Antibody variants against ATG12

The target was the ubiquitin-like protein ATG12 from Sclerotinia sclerotiorum: MTSSLLLTNLPHDSSSALEHAFSFPTAKITVRFQPIGSAPILQRPVSKISSSQQRFETVVAYLRRVLKLDRKGGEGDSVFLYVNSCFAPALDEVVGNLHRCFKDSKDQLIVTYSMTPAFG

The starting antibody Fv, numbered sequentially along each chain, was: VH: EVQLVQSGAEVKKPGSSVKVSCKASGYTLTDYDISWVRQAPGQGLEWMGEIDPLLGSTYYAQKFQGRVTITADESTSTAYMELSSLRSEDTAVYYCARRREGRSDGLDYWGQGTLVTVSS VL: NFMLTQPHSVSESPGKTVTISCTRSSGSIGDNFVQWYQQRPGSAPTTVIYRNSNRPSGVPDRFSGSIDSSSNSASLTISGLKTEDEADYYCQSYDSDTSGWVFGGGTKLTVL

Predicted structure:
């Protein structure tokens, strides 16, 4: 059970056990960004996130920054991110959970991105 | 205006550690990567590593892997580079420098440099 | 991973043109942008070229950068040399295989 999951109706002893579970080392998360359609190619497509507890919204903010979408004069204001080919994660999703569930054989979480909605 | 202001010169003994600070002003720290570059007396520039302060991603030159730790503290707008197990060969001026937006090209602002002298 | 090789030194008279080469040892020079930095004695470096050929604001147009795929090299060209151009010059490029940055060995430009 990962540190992002909490049990309902935790007794006092269970609360202590949960704290110990959350204190174990957090592994770095490798993310690979892949463009689809007309999305710009990144020269540095791989990022190593220092904490598995990061939320997906931070990944979105990072991509928007490197694509210059939040700057005056940036191209387009929208970017759409997917994992597992077509799943658009919620912004509050924990990146460590996404990596655990969807990592590839190289231990990378593949995040595809598009300047227009690509799926669904 | 954008400025990177580094901590003052240090004299260290072999086997000790040094931690150099780099305070960023005039921009939001998490919008840009910070590189650390050193220059031994009479020698060329040597890239040591880089941090993406938004994701906490760190990248280290192989030569320094295991001895260098680069961190950032958004609340103080400060990046840090710590080099451990110092030797006389580590005597150098250490620079921080900001990576241009987009992370695919050069550095645009440099700190003033911090002389670290390692002597017995 | 690759190396960037520069001549150790070059010299030229004021008003003339100098070209500093930066040769990539493996892979293609065109795979990643090349940057050029100027470092005057006793000073921190400053950027004179980024993205192969772009000049930052405040850098005179007599500084130019180029890429030559046939020699697998980049070049910094400084025309109309001035005594203030006397400095060390470094090229830099990204190495995708290591996720790291590579500097050339540096070139000392003397303006005589």
């Amino acid at each position: 059970m990962t540190s992002s999951l909490l049990l309902t109706n935790l007794p006092h002893d269970s609360s202590s056990a949960l704290e110990h579970a959350f204190s174990f080392p957090t592994a770095k998360i490798t993310v690979r960004f892949q463009p689809i359609g007309s999305a710009p190619i990144l020269q540095r497509p791989v990022s190593k996130i220092s904490s598995s507890q990061q939320r997906f919204e931070t990944v979105v903010a990072y991509l928007r920054r490197v694509l210059k979408l939040d700057r005056k004069g940036g191209e387009g204001d929208s970017v759409f991110l997917y994992v597992n080919s077509c799943f658009a994660p919620a912004l509050d999703e924990v990146v460590g959970n996404l990596h655990r569930c969807f990592k590839d054989s190289k231990d990378q979480l593949i995040v595809t991105y598009s300047m227009t909605p690509a799926f669904g | 205006e954008v400025q990177l202001v580094q901590s003052g010169a240090e004299v260290k003994k072999p086997g000790s550690s040094v931690k150099v600070s780099c305070k960023a002003s005039g921009y939001t720290l998490t919008d840009y990567d910070i590189s650390w570059v050193r220059q031994a007396p009479g020698q060329g520039l040597e890239w040591m590593g880089e941090i993406d302060p938004l994701l906490g991603s760190t990248y280290y030159a192989q030569k320094f892997q295991g001895r260098v730790t680069i961190t950032a503290d958004e609340s103080t707008s400060t990046a840090y580079m710590e080099l451990s197990s110092l030797r006389s060969e580590d005597t150098a001026v250490y620079y921080c420098a900001r990576r241009r937006e987009g992370r695919s090209d050069g550095l645009d602002y440099w700190g003033q440099g911090t002389l670290v002298t390692v002597s017995s | 991973n690759f190396m960037l090789t520069q001549p150790h030194s070059v010299s030229e008279s004021p008003g003339k043109t100098v070209t500093i080469s930066c040769t990539r040892s493996s892979g293609s020079i065109g795979d990643n942008f090349v940057q050029w930095y100027q470092q005057r004695p006793g000073s921190a470096p400053t950027t004179v070229i980024y993205r192969n050929s772009n000049r930052p604001s405040g850098v005179p147009d007599r500084f130019s950068g180029s890429i030559d795929s046939s020699s697998n090299s980049a070049s910094l060209t400084i025309s109309g040399l001035k005594t203030e151009d006397e400095a060390d010059y470094y090229c830099q490029s990204y190495d995708s295989d290591t996720s790291g940055w590579v500097f050339g060995g540096g070139t000392k430009l003397t303006v005589l």

Every structure and every effect on binding was computed, and none was measured.

The first trial combined heavy-chain L55I and Y59L, and ranked far worse than the start. In CDR-H2, Leu55 had rested against the target's Ile49, Thr58 and Tyr62, with backbone hydrogen bonds to Ser50, while Tyr59 had bonded to the backbone of target Val46. The variant could not be placed reliably, and neither change could be blamed alone.

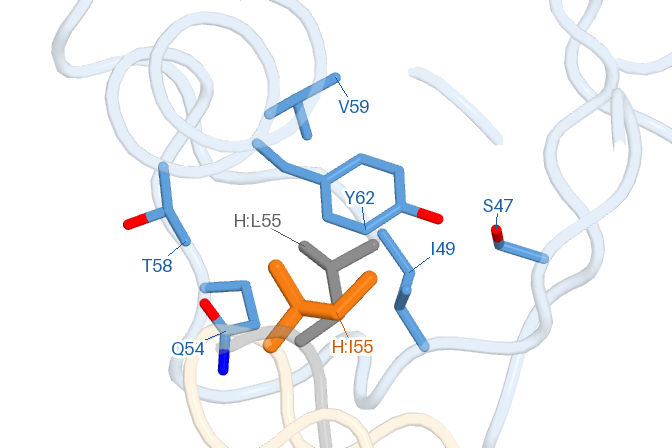
Heavy-chain L55I, with the old side chain gray, the new one orange, and target residues including Ile49, Thr58 and Tyr62 blue. Throughout, dashed lines are the polar contacts of just the one model drawn; the text follows the consensus of the predictions, so the two can differ.

Heavy-chain S57T with light-chain F33S was also predicted to be very harmful. Ser57 in CDR-H2 had hydrogen-bonded to the backbone of target Lys48, and Phe33 in CDR-L1 had lain against target Gln43. The new complex was too uncertain to show what replaced those contacts.

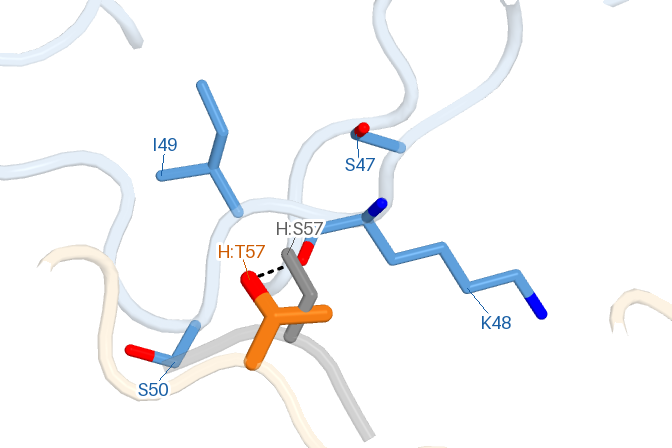
Heavy-chain S57T beside target Ser47, Lys48, Ile49 and Ser50.

Heavy-chain E101D with light-chain W101Q ranked about level with the start and was not kept. In CDR-H3, the shorter acid preserved the salt bridge to target Arg71 and added contacts with Arg65 and Lys68, while heavy-chain Arg103 lost its packing against target Tyr62 and Val66. The CDR-L3 tryptophan had only grazed target Arg44, so it probably had little to lose.

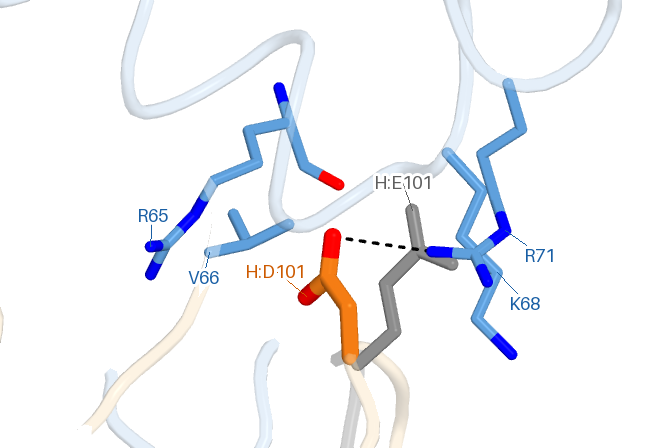
Heavy-chain E101D with target Arg65, Val66, Lys68 and Arg71.

Heavy-chain L54I, on its own, ranked worse. This CDR-H2 leucine had sat against Thr58, Ala61 and Tyr62 on a target helix, and its replacement left no trustworthy pose. Isoleucine is similarly hydrophobic but branches nearer the backbone, which suggested that shape mattered here.

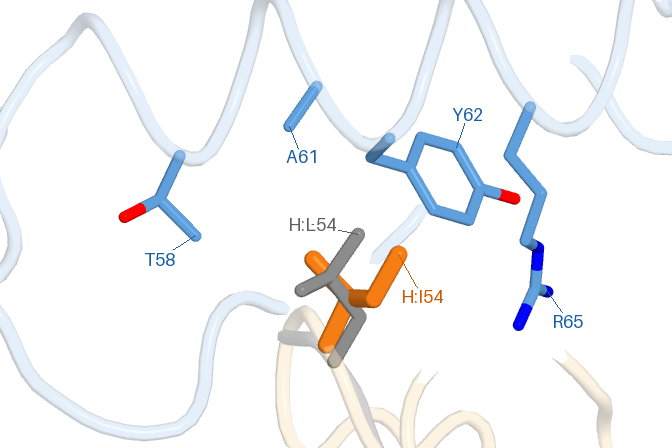
Heavy-chain L54I near target Thr58, Ala61 and Tyr62.

Next came heavy-chain L55S and G56N, which ranked far worse, leaving the start as the running best. No dependable pose emerged. Serine may have been too small and polar to replace leucine against target Ile49 and Tyr62. Alternatively, the loop may have needed the flexibility of Gly56, which had only brushed target Lys48 and Ser50.

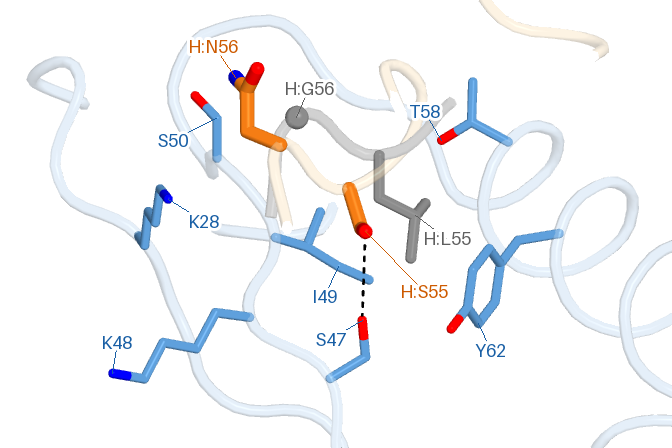
Heavy-chain L55S and G56N with target Lys48, Ile49, Ser50 and Tyr62.

Heavy-chain E101V and R103P together were predicted to be helpful, and became the running best. In CDR-H3, Val101 traded the salt bridge to target Arg71 for packing against Arg65 and Val66. Arg103 had contacted target Tyr62 and Val66 but sat near the positive Arg65, whereas Pro103 leaned on target Gln43 and Arg44. Both nonpolar contact and relief of repulsion may have contributed.

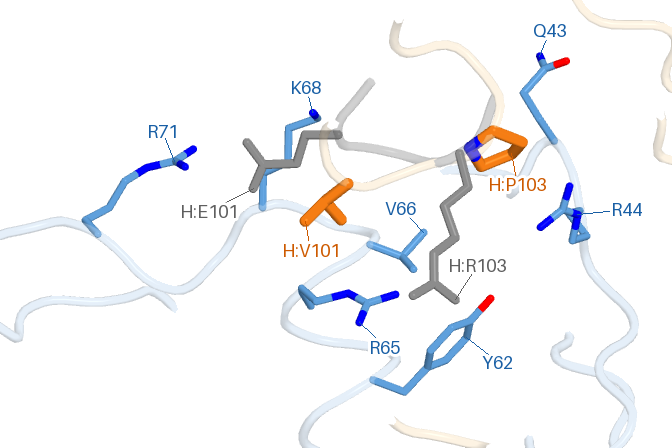
Heavy-chain R103P and E101V among target Gln43, Arg44, Arg65 and Val66.

Heavy-chain V101E ranked worse than this new running best. The restored glutamate formed a salt bridge with target Lys68 but gave up Arg65 and Val66, and both heavy-chain Leu54 and Leu55 lost some packing. With proline at 103, then, valine was preferred despite the available charge pair.

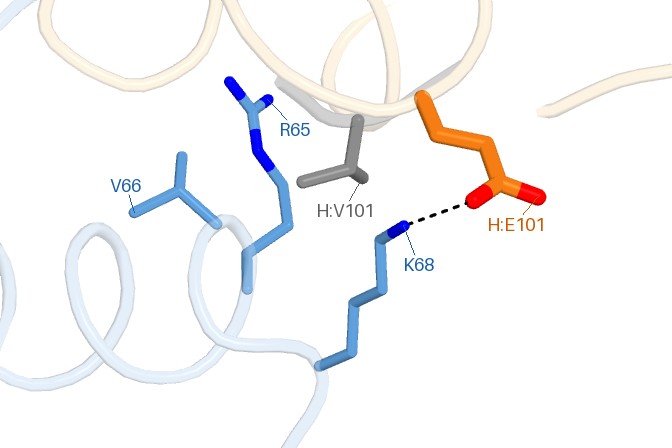
Heavy-chain V101E beside target Arg65, Val66 and Lys68.

Light-chain Y94F ranked better and was carried forward. The CDR-L3 tyrosine had hydrogen-bonded to target Arg44, while phenylalanine settled against both Gln43 and Arg44. Losing the hydroxyl apparently let the ring fit this target loop better, even though heavy-chain Thr58 lost a hydrogen bond to target Lys28.

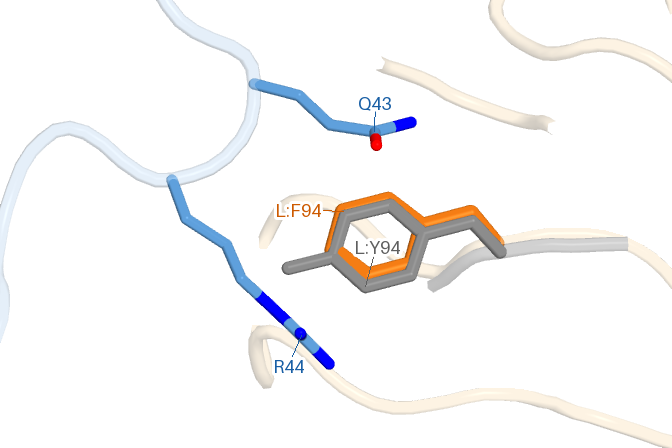
Light-chain Y94F with target Gln43 and Arg44.

Heavy-chain V101E paired with P103Y was predicted to be harmless but no improvement, so the running best stood. Glu101 formed a salt bridge with target Arg71, and Tyr103 spread across target Pro40, Leu42, Gln43, Val66 and Leu67. Since glutamate alone had ranked worse earlier, the ring's broad contact may have offset its cost.

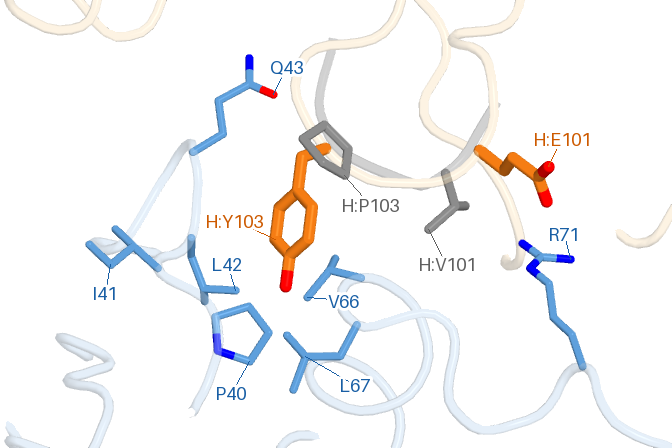
Heavy-chain P103Y and V101E with target Pro40, Leu42, Gln43, Val66, Leu67 and Arg71.

Heavy-chain L54H with light-chain S99D ranked far worse. A more polar ring replaced the leucine that had lain along the target helix, and an acid replaced the CDR-L3 serine whose backbone had bonded to target Arg44. The antibody's position became uncertain, and this trial could not separate the two effects.

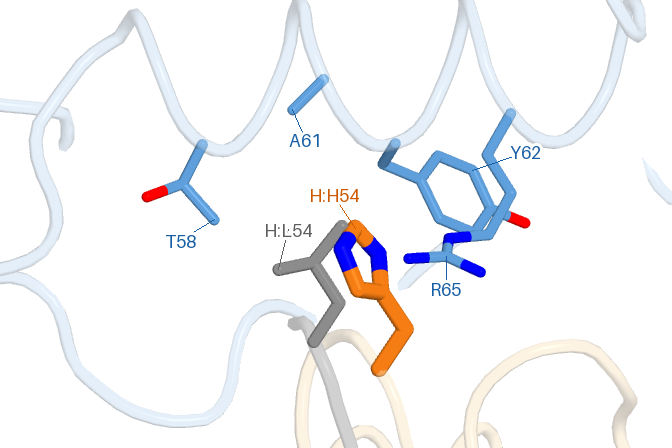
Heavy-chain L54H near target Thr58, Ala61, Tyr62 and Arg65.

Heavy-chain Y59Q with light-chain N32T and F94E was likewise predicted to be very harmful. Tyr59 and Phe94 had both pressed against target Arg44, while Asn32 in CDR-L1 had scarcely reached Gln43. Removing both rings was a plausible cause, though there was no reliable structure to support it.

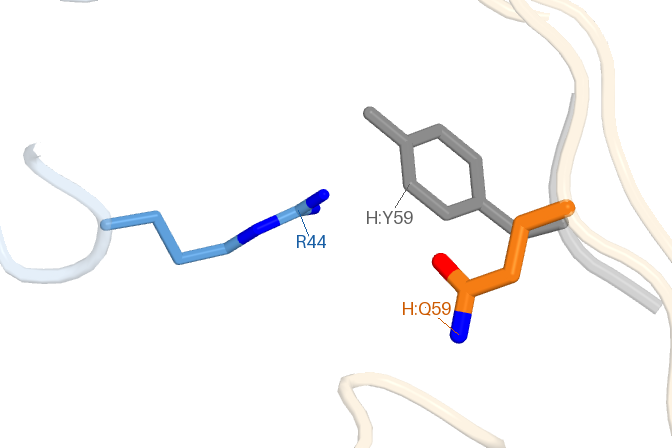
Heavy-chain Y59Q beside target Arg44, with the old binder laid onto the new pose.

Heavy-chain D31Q left the ranking about unchanged and was set aside. At this CDR-H1 position, either side chain made only glancing contact with target Arg65, so the negative charge seemed to contribute little.

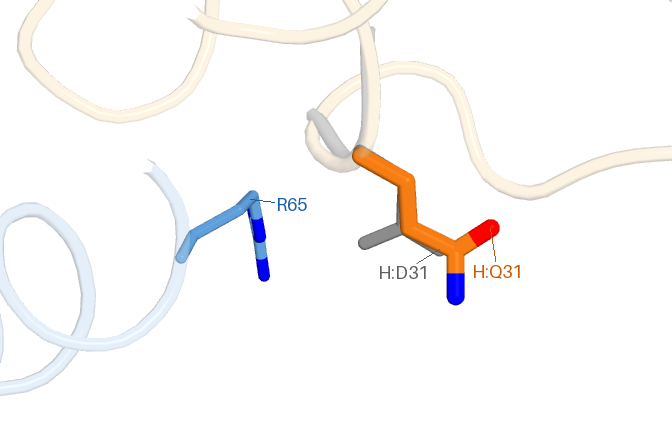
Heavy-chain D31Q near target Arg65.

Heavy-chain S57T and G102D with light-chain F33S ranked worse. Thr57 touched target Ser47 instead of bonding to the Lys48 backbone, and heavy-chain Leu55 lost its backbone bonds to target Ser50. Meanwhile, Asp102 in CDR-H3 gained a salt bridge to target Lys68, and light-chain position 33 stayed at the margin of the interface.

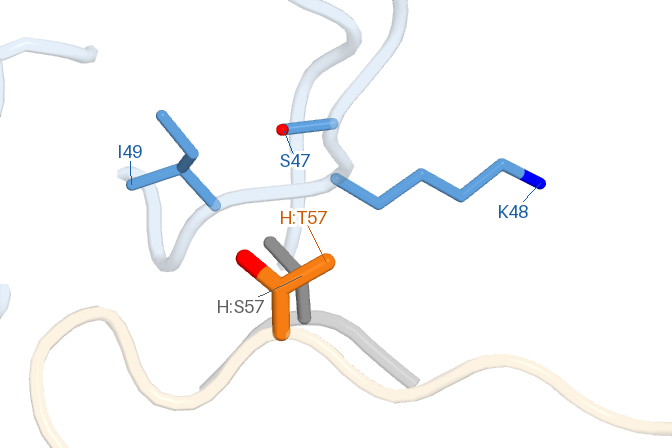
Heavy-chain S57T with target Ser47, Lys48 and Ile49.

Heavy-chain G102D and light-chain F33S, with Ser57 left in place, ranked slightly better and became the running best. Where glycine had hardly met target Lys68, Asp102 formed a salt bridge, but heavy-chain Asp105 lost its own to that lysine, perhaps limiting the gain. Neither residue at light-chain 33 held a steady contact. Comparison with the previous trial isolated S57T as harmful, possibly because its extra methyl group disturbed CDR-H2 along the target strand.

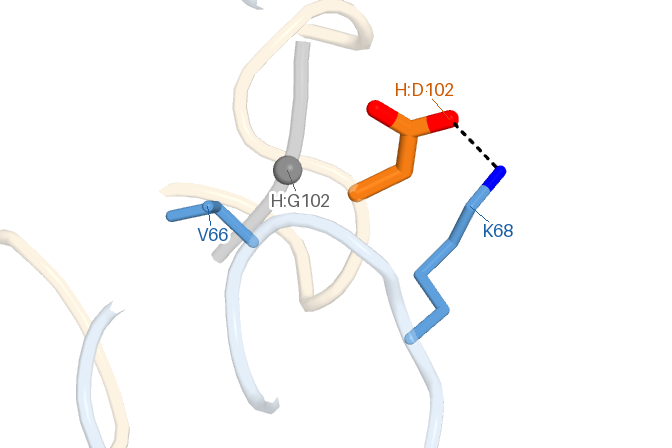
Heavy-chain G102D beside target Val66 and Lys68.

Heavy-chain D52V and V101M with light-chain D31S were predicted to be helpful, and all were kept. Val52 in CDR-H2 stayed against target Tyr62 but gave up a salt bridge to Arg65. Met101 reached both of those target residues, whereas the valine had by then been lying against Arg71. In CDR-L1, Ser31 merely skimmed target Gln43, to which neighboring Asn32 gained a hydrogen bond, and heavy-chain Asp105 regained target Lys68. More hydrophobic cover around Tyr62 was a reasonable explanation, but no change was tested alone.

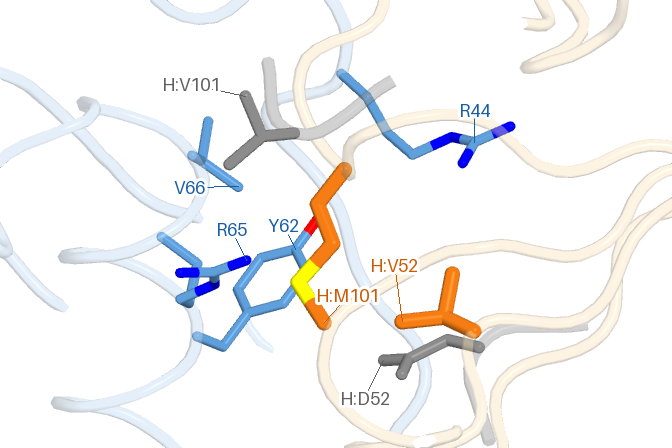
Heavy-chain V101M and D52V with target Arg44, Tyr62, Arg65 and Val66, the old binder laid onto the new pose.

Light-chain S99D alone ranked about the same and was not adopted. Its hydrogen bond to target Arg44 came from the backbone and survived the change, although contacts shifted elsewhere, with heavy-chain Met101 leaving target Tyr62 and Arg65. This pointed to heavy-chain L54H as the likelier problem in the earlier pair, though the background differed.

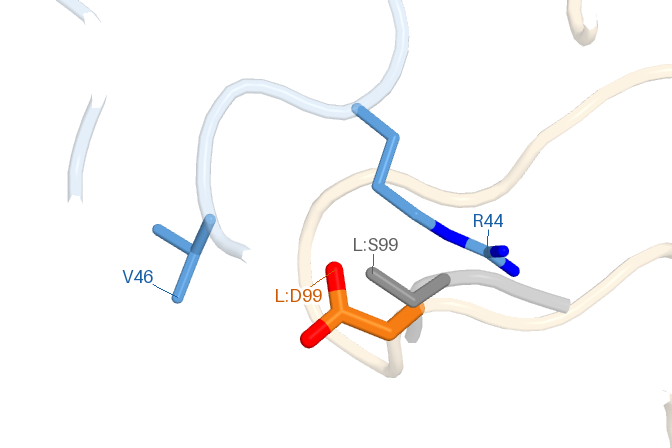
Light-chain S99D near target Arg44 and Val46.

The overall best design carried heavy-chain D52V, E101M, G102D and R103P, with light-chain D31S, F33S and Y94F. It ranked far better than the start, and its interface was predicted with confidence.

Its sequence was: VH: EVQLVQSGAEVKKPGSSVKVSCKASGYTLTDYDISWVRQAPGQGLEWMGEIVPLLGSTYYAQKFQGRVTITADESTSTAYMELSSLRSEDTAVYYCARRRMDPSDGLDYWGQGTLVTVSS VL: NFMLTQPHSVSESPGKTVTISCTRSSGSIGSNSVQWYQQRPGSAPTTVIYRNSNRPSGVPDRFSGSIDSSSNSASLTISGLKTEDEADYYCQSFDSDTSGWVFGGGTKLTVL

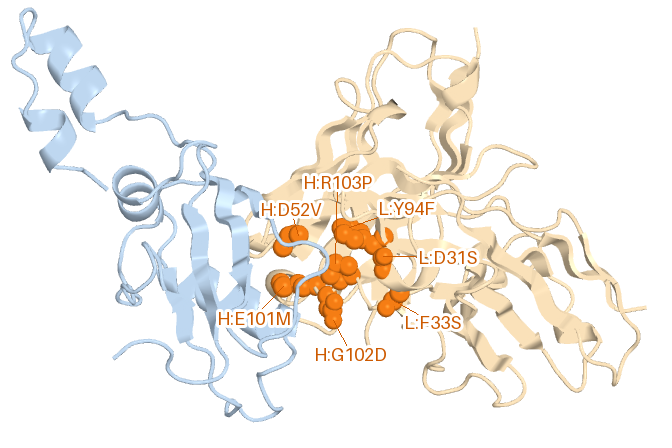
The whole final complex, with the target pale blue, the binder pale orange, and side chains that differ from the start as orange spheres.

So what did this target want from a binder? Against its helix, around Tyr62, the predictions favored hydrophobic side chains: leucines at heavy-chain 54 and 55 and, as part of a combined change, valine at 52 and methionine at 101. Along the target strand, they favored a small heavy-chain Ser57 bonding to the Lys48 backbone. Around target Gln43 and Arg44, the preferred design placed the rings of light-chain Phe94 and heavy-chain Tyr59 and Pro103, with heavy-chain Glu50 supplying a salt bridge. Acids at heavy-chain 102 and 105 met target Lys68.

The predictions argued against isoleucine at heavy-chain 54 and threonine at 57, conservative as those looked, and against combinations that removed either leucine or the aromatic rings beside target Arg44. They also gave no automatic reward for a salt bridge, since at heavy-chain 101, with proline at 103, a nonpolar contact ranked better than a charge pair.